# Mutations in a nanobody directed at an AAA lid domain

The target was a ChlI/MoxR AAA lid domain-containing protein.

Target sequence: MQRVYEGINESVCTKIEIDDINRARDVVNDIHMEEKILDYIITIIQATRNPDEHKLDMSHLISFGASPRASIWLGKAAKAHAFLNSRGYVTPQDVKYLAPDVLRHRIILSYEAEAEGITTDDVIDNVLERIEVP

Starting nanobody, numbered sequentially along the chain: EVQLVESGGGLVQPGRSLTLSCAASGFTFSKYAMGWYRQAPGKQRELVAAINNEGTKYIDSVRGRFTISRDNAKNSIYLQMNSLRPEDTALYYCARLIGSGIKGLSVSYWGQGTQVTVSS

Folding the sequences together gives this model.
């Protein structure tokens, strides 16, 4: 039943047992997420793909927005963050806190944005500021 | 909430001066480039001047006449407009730019605008 983690990371992995990981995963999976929070996550992702539809003047900064599958990863990250803060439910702040870490590598900027020194974090911060928080 | 409040607009004669002010709140002011934009009747909004902590940018038609400045302690930017011409007539907007770039590629927040009218 218990699995030994493959790949040697002995200074870290020997202090975490597979049973502890499996138990934490089960608890995280059970963390409650209201429909309004899921809708919020989806809206954030859509805003990176079609900013004009969300009244964001930044379509020319983005070559490719985050894929729709990123909503799944952001949802999972937000649940994990709630768990680490001893809560059984996700808040909008969990989503906002994790969004840069999840999305930073899933958005591709235009040449113009990069030449000006605009970062994906700048774009994500603008989305998070402008999208209505449930 | 982010707020940008302009003031200082008015009716002036050609050749005279005005100073526009913009008070900002609701964000860490020193982290962002700021700009002045203007929109003349029937025209699109255009950048006039931008500023970050390292430098300034002006469009050619105002270079030498307009000066943008910022005061991080007061969370404010200013536009000193000298030698005003009738073609400077426009609604002037304070803007917070995305990030620290001053090329004016995108605006994250707009103020409501202050009217400047230059006529004899």
């Amino acid at each position: 039943m218990q699995r030994v983690y493959e790949g040697i990371n002995e200074s870290v992995c020997t202090k975490i047992e597979i049973d502890d990981i499996n138990r934490a995963r089960d608890v995280v999976n059970d963390i409650h997420m209201e429909e309004k929070i899921l809708d919020y996550i989806i809206t954030i992702i859509q805003a990176t793909r079609n900013p004009d539809e969300h009244k964001l003047d930044m379509s020319h900064l983005i070559s490719f927005g985050a894929s729709p599958r990123a909503s799944i990863w952001l949802g999972k990250a937000a649940k994990a963050h709630a768990f680490l803060n001893s809560r059984g439910y996700v808040t909008p702040q969990d989503v906002k806190y994790l969004a840069p870490d999840v999305l930073r590598h899933r958005i591709i900027l235009s040449y113009e944005a990069e030449a000006e020194g605009i970062t994906t974090d700048d774009v994500i911060d603008n989305v998070l500021e402008r999208i209505e928080v449930p | 909430e982010v707020q940008l409040v302009e003031s200082g607009g008015g009716l002036v004669q050609p050749g005279r001066s005005l100073t526009l002010s913009c008070a900002a709140s609701g964000f860490t002011f020193s982290k962002y480039a700021m700009g002045w934009y203007r929109q003349a009747p029937g025209k699109q909004r255009e950048l006039v001047a931008a500023i970050n902590n390292e430098g300034t940018k002006y469009i050619d038609s105002v270079r030498g006449r307009f000066t943008i400045s910022r005061d991080n302690a007061k969370n404010s930017i200013y536009l000193q407009m000298n030698s005003l011409r009738p073609e400077d007539t426009a609604l002037y907007y304070c803007a917070r730019l995305i990030g620290s770039g001053i090329k004016g590629l995108s605006v994250s927040y707009w103020g409501q605008g202050t009217q400047v009218t230059v006529s004899s």

All structures and binding effects described here were computed, and none was measured.

## Lys103 to Arg

The first trial changed Lys103, which lay in the binder's CDR3 loop against target Glu116, to Arg. The mutation was predicted to render the binder more potent at binding, and the variant became the running best. Arg103 only grazed target Ala115, Glu116 and Gly117, but binder Arg96 and the Ile98 backbone gained hydrogen bonds to target Asn126, and Ile98 met target Leu61. The benefit may therefore have been indirect.

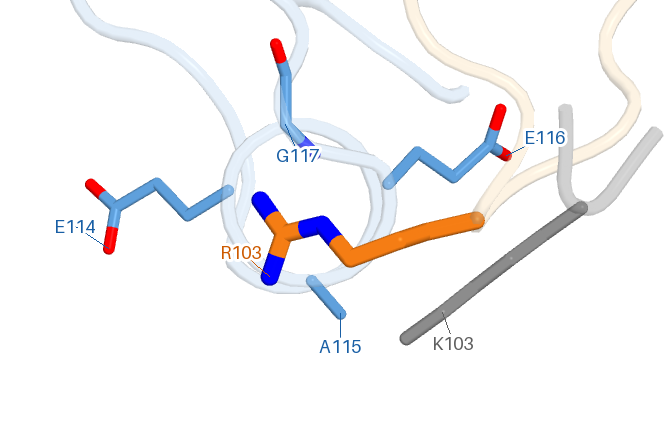
Lys103 to Arg near target Ala115, Glu116 and Gly117, with the old binder laid onto the new pose (old side chain gray, new orange, target residues blue). These views use one predicted model apiece and draw its polar contacts as dashes; the text goes by what most predictions agree on, which may be fewer bonds.

## Tyr109 to Arg

Binder Tyr109, in CDR3, rested against target Glu129 and Arg130 and hydrogen-bonded to the latter. Introducing Arg gave a steep decline in predicted binding. The nanobody docked differently, with Arg109 bonded to the backbone of target Gly117. A positive charge may have been a poor substitute for a ring beside Arg130.

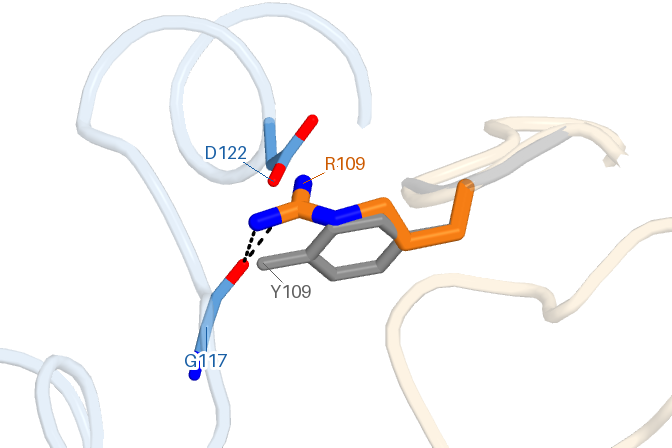
Tyr109 to Arg with target Gly117 and Asp122, the old binder laid onto the new pose.

## Leu105 to Gly and Ser108 to Tyr

In CDR3, Leu105 brushed target Glu116, while the Ser108 backbone bonded to target Arg130. For the variant with Gly105 and Tyr108, modelled binding deteriorated sharply. Gly105 still brushed Glu116 and Tyr108 lay against target Leu56, Met58 and Asn126, but binder Ser106 lost its bond to target His60, and binder Tyr109 its packing against Arg130. Either the added bulk or the flexible glycine could have unsettled the loop.

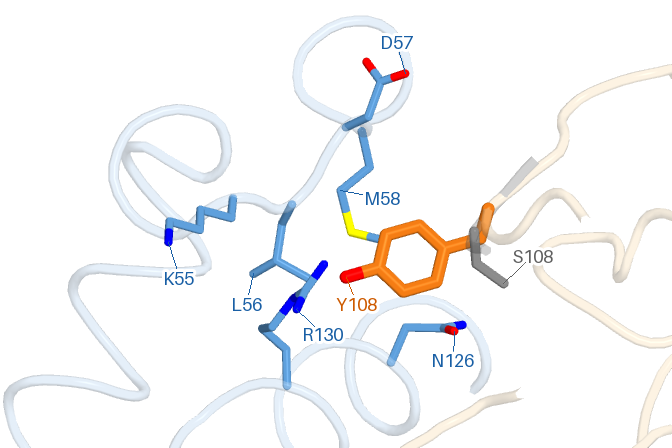
Ser108 to Tyr among target Leu56, Met58, Asn126 and Arg130.

## Tyr109 to Gln

This trial exchanged binder Tyr109, the partner of target Glu129 and Arg130, for Gln. With Gln in place, predicted binding fell far below the running best. The binder adopted another orientation, in which Gln109 made no lasting contact. A flexible amide apparently could not stand in for the phenol.

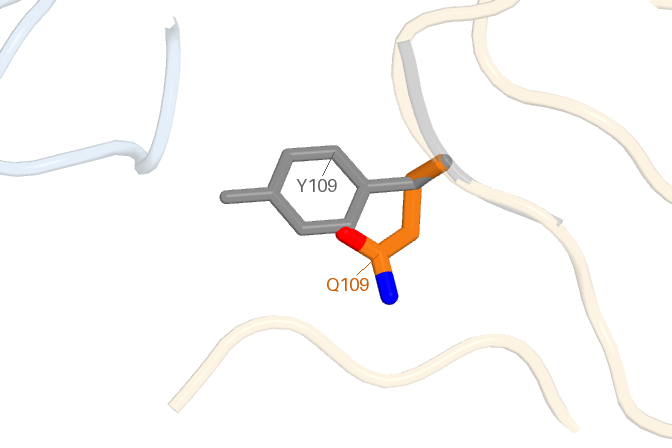
Tyr109 to Gln, the old binder laid onto the new pose, with no target residue near enough to draw.

## Lys31 to Asn and Arg103 to Tyr

Lys31, in CDR1, formed a salt bridge with target Asp125, and binder Arg103 skimmed target Ala115 to Gly117. The variant carrying Asn31 and Tyr103 was predicted to be strongly affinity-lowering. It could not be placed reliably on the target. Removing two positive charges near acidic residues may have been costly, although neither mutation was tested alone.

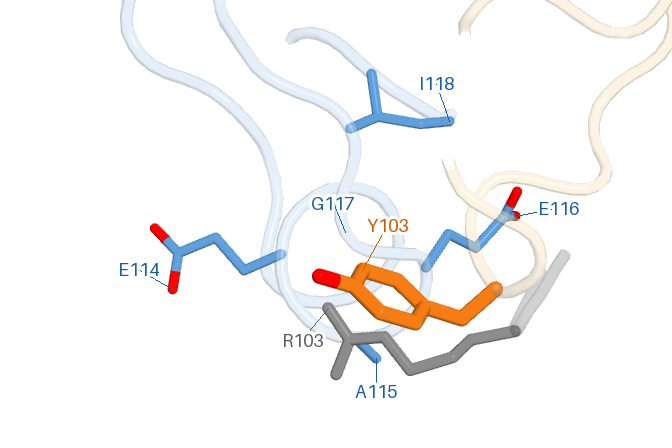
Arg103 to Tyr near target Glu114 to Ile118, the variant laid onto the earlier pose.

## Tyr109 to Thr

Thr replaced binder Tyr109, keeping a hydroxyl but removing the ring that lay against target Glu129 and Arg130. The mutation rendered the binder far less potent in predicted binding. No dependable bound arrangement emerged, perhaps because so short a side chain could reproduce neither the packing nor the reach of tyrosine.

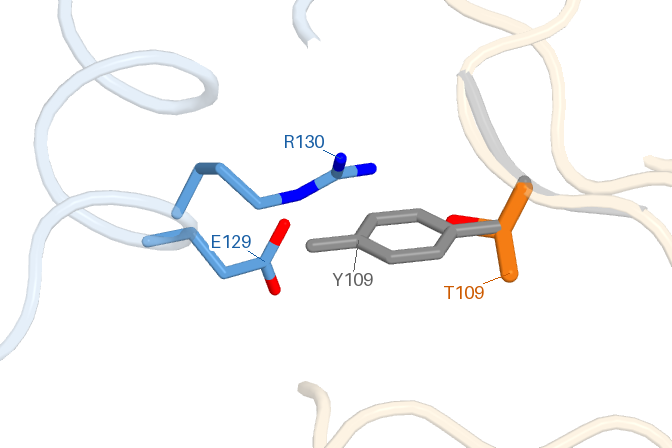
Tyr109 to Thr beside target Glu129 and Arg130, the variant laid onto the earlier pose.

## Gly99 to Phe

Gly99, in CDR3, made only glancing contact with target Asp122. Introducing Phe brought a large decline in computed binding. The binder's position became uncertain. The loop may have lacked room for a ring, or needed a backbone shape that glycine adopts more easily.

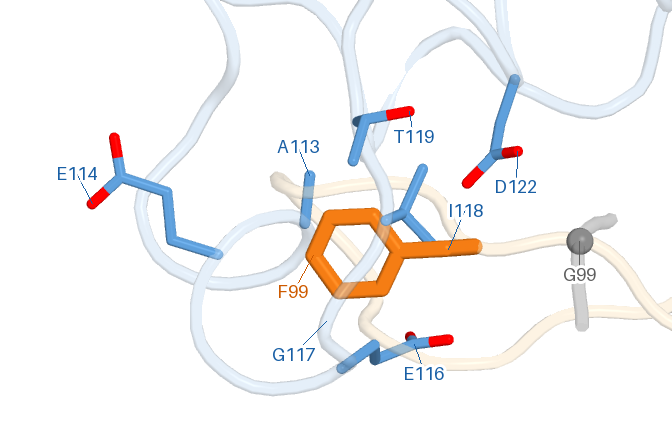
Gly99 to Phe near target Gly117, Ile118 and Asp122, the variant laid onto the earlier pose.

## Tyr109 to Phe

Changing binder Tyr109 to Phe removed only the hydroxyl from the side chain contacting target Glu129 and Arg130. For this variant, predicted binding deteriorated severely, and no trustworthy complex was obtained. The ring alone thus seemed insufficient, which suggested that hydrogen bonding by the hydroxyl helped to anchor the binder.

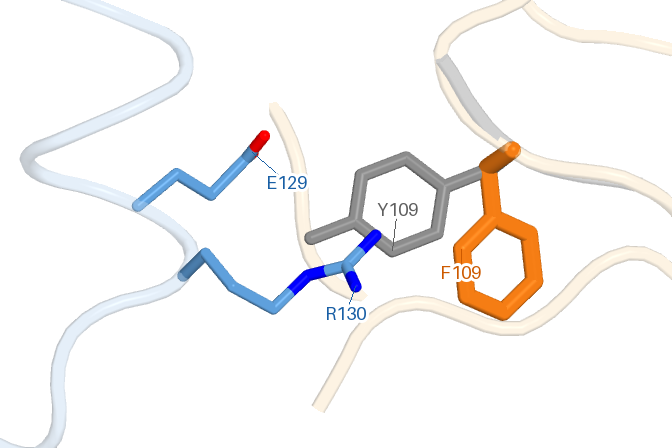
Tyr109 to Phe beside target Glu129 and Arg130, the variant laid onto the earlier pose.

## Ser108 to Ala

Binder Ser108, which bonded to target Arg130 through its backbone, was changed to Ala. With Ala in place, predicted binding rose, and the mutation joined Arg103 in the running best. Ala108 lightly touched target Asn126 and Arg130, while its neighbor Tyr109 gained a hydrogen bond to target Glu129. The serine hydroxyl appeared dispensable, and a small methyl group may have let the tyrosine settle better.

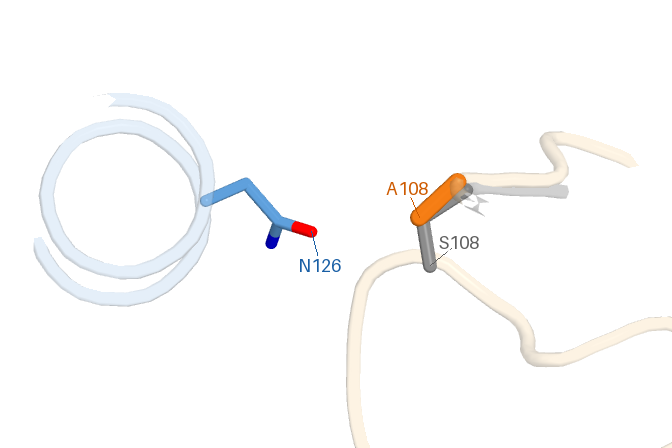
Ser108 to Ala beside target Asn126.

## Gly101 to Ser and Leu105 to Met

Within CDR3, Gly101 had no stable partner on the target, and the Leu105 backbone bonded to target Glu116. The variant with Ser101 and Met105 was predicted to be affinity-enhancing, and both mutations were carried forward. Ser101 hydrogen-bonded to the Glu116 backbone and lay against target Gly117, whereas Met105 only grazed Glu116. A small polar group meeting exposed backbone offered a plausible explanation, but the two contributions were not separated.

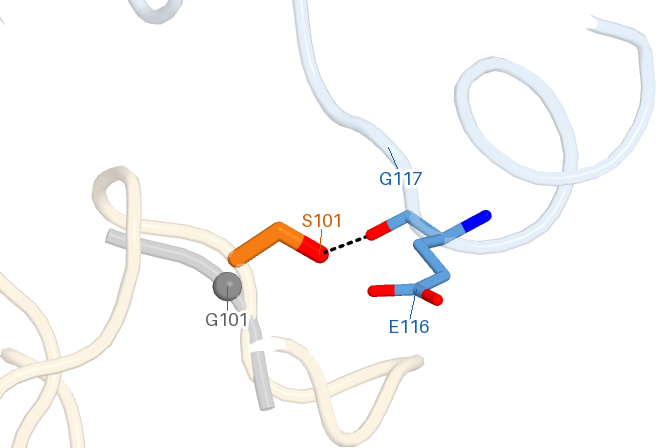
Gly101 to Ser with target Glu116 and Gly117.

## Gly104 to Arg

Gly104, a CDR3 residue in faint contact with target Glu116, became Arg. The mutation was predicted to render the binder much less potent at binding. Arg104 pressed against Glu116 without forming a salt bridge, and binder Ile98 gained packing with target Asn126. However, binder Ile98, Ser101 and Arg103 lost their packing with target Met58, Gly117 and Glu116, respectively. The long side chain probably displaced its neighbors.

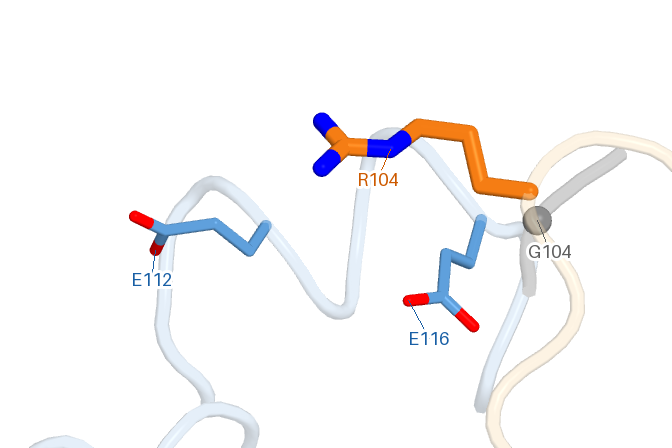
Gly104 to Arg with target Glu112 and Glu116.

## Ile98 to Phe

Ile98, in CDR3, sat on a hydrophobic patch of target Met58, Leu61 and Ile118, with its backbone bonded to target Asn126. Introducing Phe produced no clear shift in predicted binding, so the running best kept Ile. Phe98 preserved these contacts and added packing against Asn126. The patch seemed to accept either nonpolar side chain without rewarding the larger one.

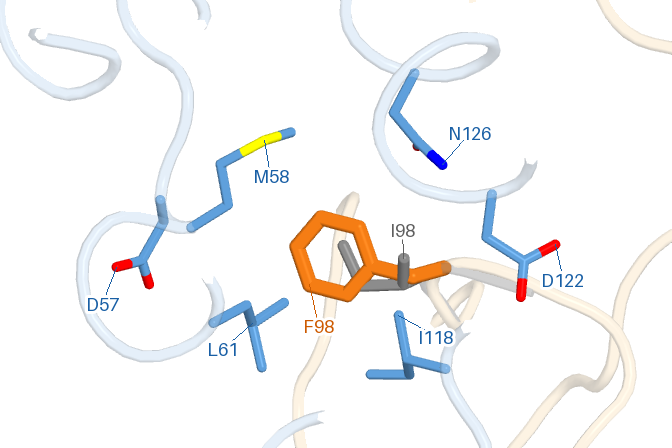
Ile98 to Phe among target Met58, Leu61, Ile118 and Asn126.

## Phe27 to Leu and Arg96 to Trp

Phe27, in CDR1, just reached target Glu129, while Arg96, in CDR3, formed a salt bridge with that residue and a hydrogen bond with target Asn126. For the variant with Leu27 and Trp96, modelled binding deteriorated greatly. No reliable docking was found. Tryptophan's inability to form the salt bridge was a likely cause, though Leu27 may have contributed.

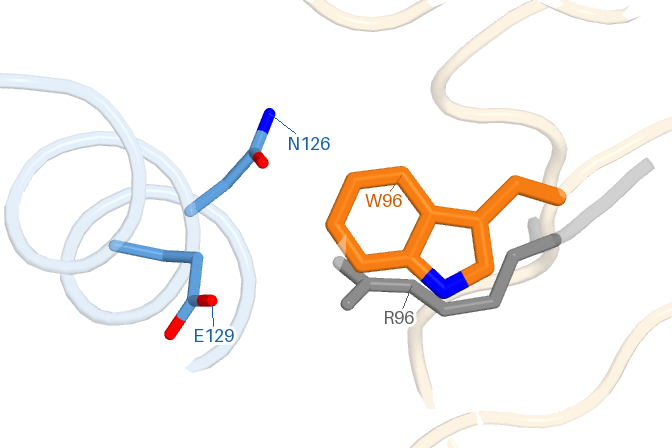
Arg96 to Trp with target Asn126 and Glu129.

## Tyr109 to Glu

Binder Tyr109, by now packed against and hydrogen-bonded to both target Glu129 and Arg130, was changed to Glu. With Glu in place, predicted binding fell steeply. Glu109 lay against Arg130 and formed a salt bridge with it, but the nanobody shifted. Binder Arg96 lost its bridge to Glu129, and binder Ile98 traded packing with target Met58 and Ile118 for Asn126. The new charge pair apparently could not repay these losses.

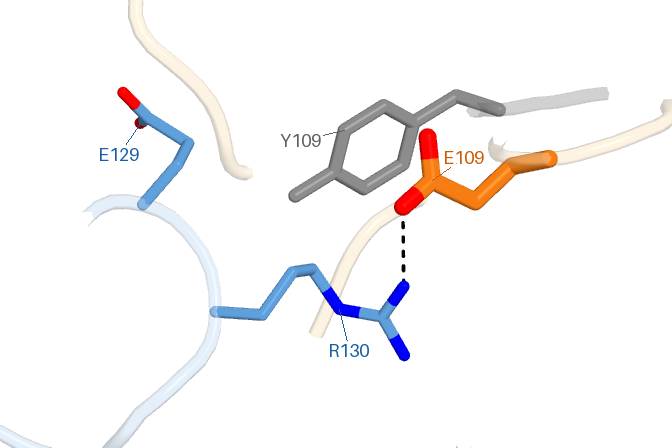
Tyr109 to Glu with target Glu129 and Arg130.

## Ile102 to Val and Ser106 to Thr

In CDR3, Ile102 made no persistent contact, whereas Ser106 hydrogen-bonded to target His60 and Glu116 and rested on target Leu61. The variant with Val102 and Thr106 was predicted to be affinity-lowering and was not kept. Val102 remained unengaged, Thr106 retained the serine's contacts and added packing against His60, and binder Ile98 gained packing with target Asn126. These contacts did not explain the decline.

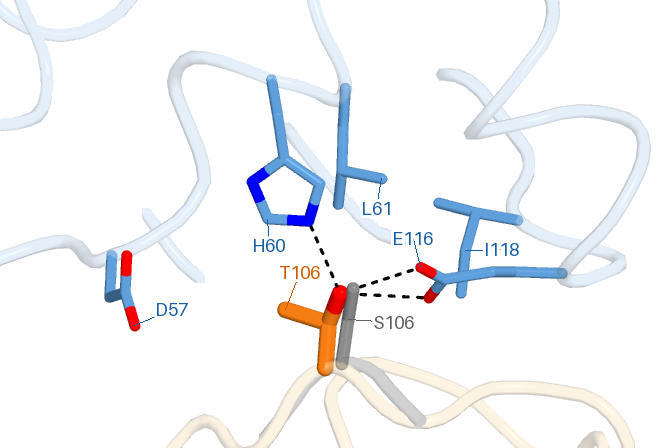
Ser106 to Thr among target His60, Leu61 and Glu116.

## The resulting design and the target's preferences

The best design combined Gly101 to Ser, Lys103 to Arg, Leu105 to Met and Ser108 to Ala. It was predicted to bind far better than the starting nanobody, and its interface was modelled with confidence.

Final sequence: EVQLVESGGGLVQPGRSLTLSCAASGFTFSKYAMGWYRQAPGKQRELVAAINNEGTKYIDSVRGRFTISRDNAKNSIYLQMNSLRPEDTALYYCARLIGSSIRGMSVAYWGQGTQVTVSS

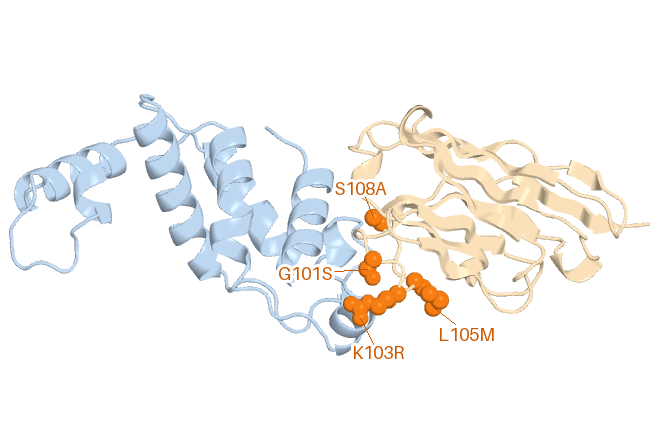
The whole final complex, with the target pale blue, the binder pale orange and the side chains that differ from the start as orange spheres.

The predictions favored an interface carried mainly by CDR3. Binder position 109 needed tyrosine, seemingly for both ring and hydroxyl, against target Glu129 and Arg130. Position 98 suited a hydrophobic side chain, Ile or Phe, on target Met58, Leu61 and Ile118. Binder Lys31 and Arg96 supplied positive partners for target Asp125 and Glu129, and binder Ser101 and Ser106 supplied small hydrogen-bonding groups around target Glu116, although these four positions were changed only in paired mutations. In the binder, Arg was preferred to Lys at 103, and Ala to Ser at 108.

The predictions disfavored every tested replacement of Tyr109 and the large side chains tried at Gly99 and Gly104. Less directly, they argued against bulk at 108 and against removing the binder's salt bridges. New contacts were of little predicted value when they came at the expense of these anchors.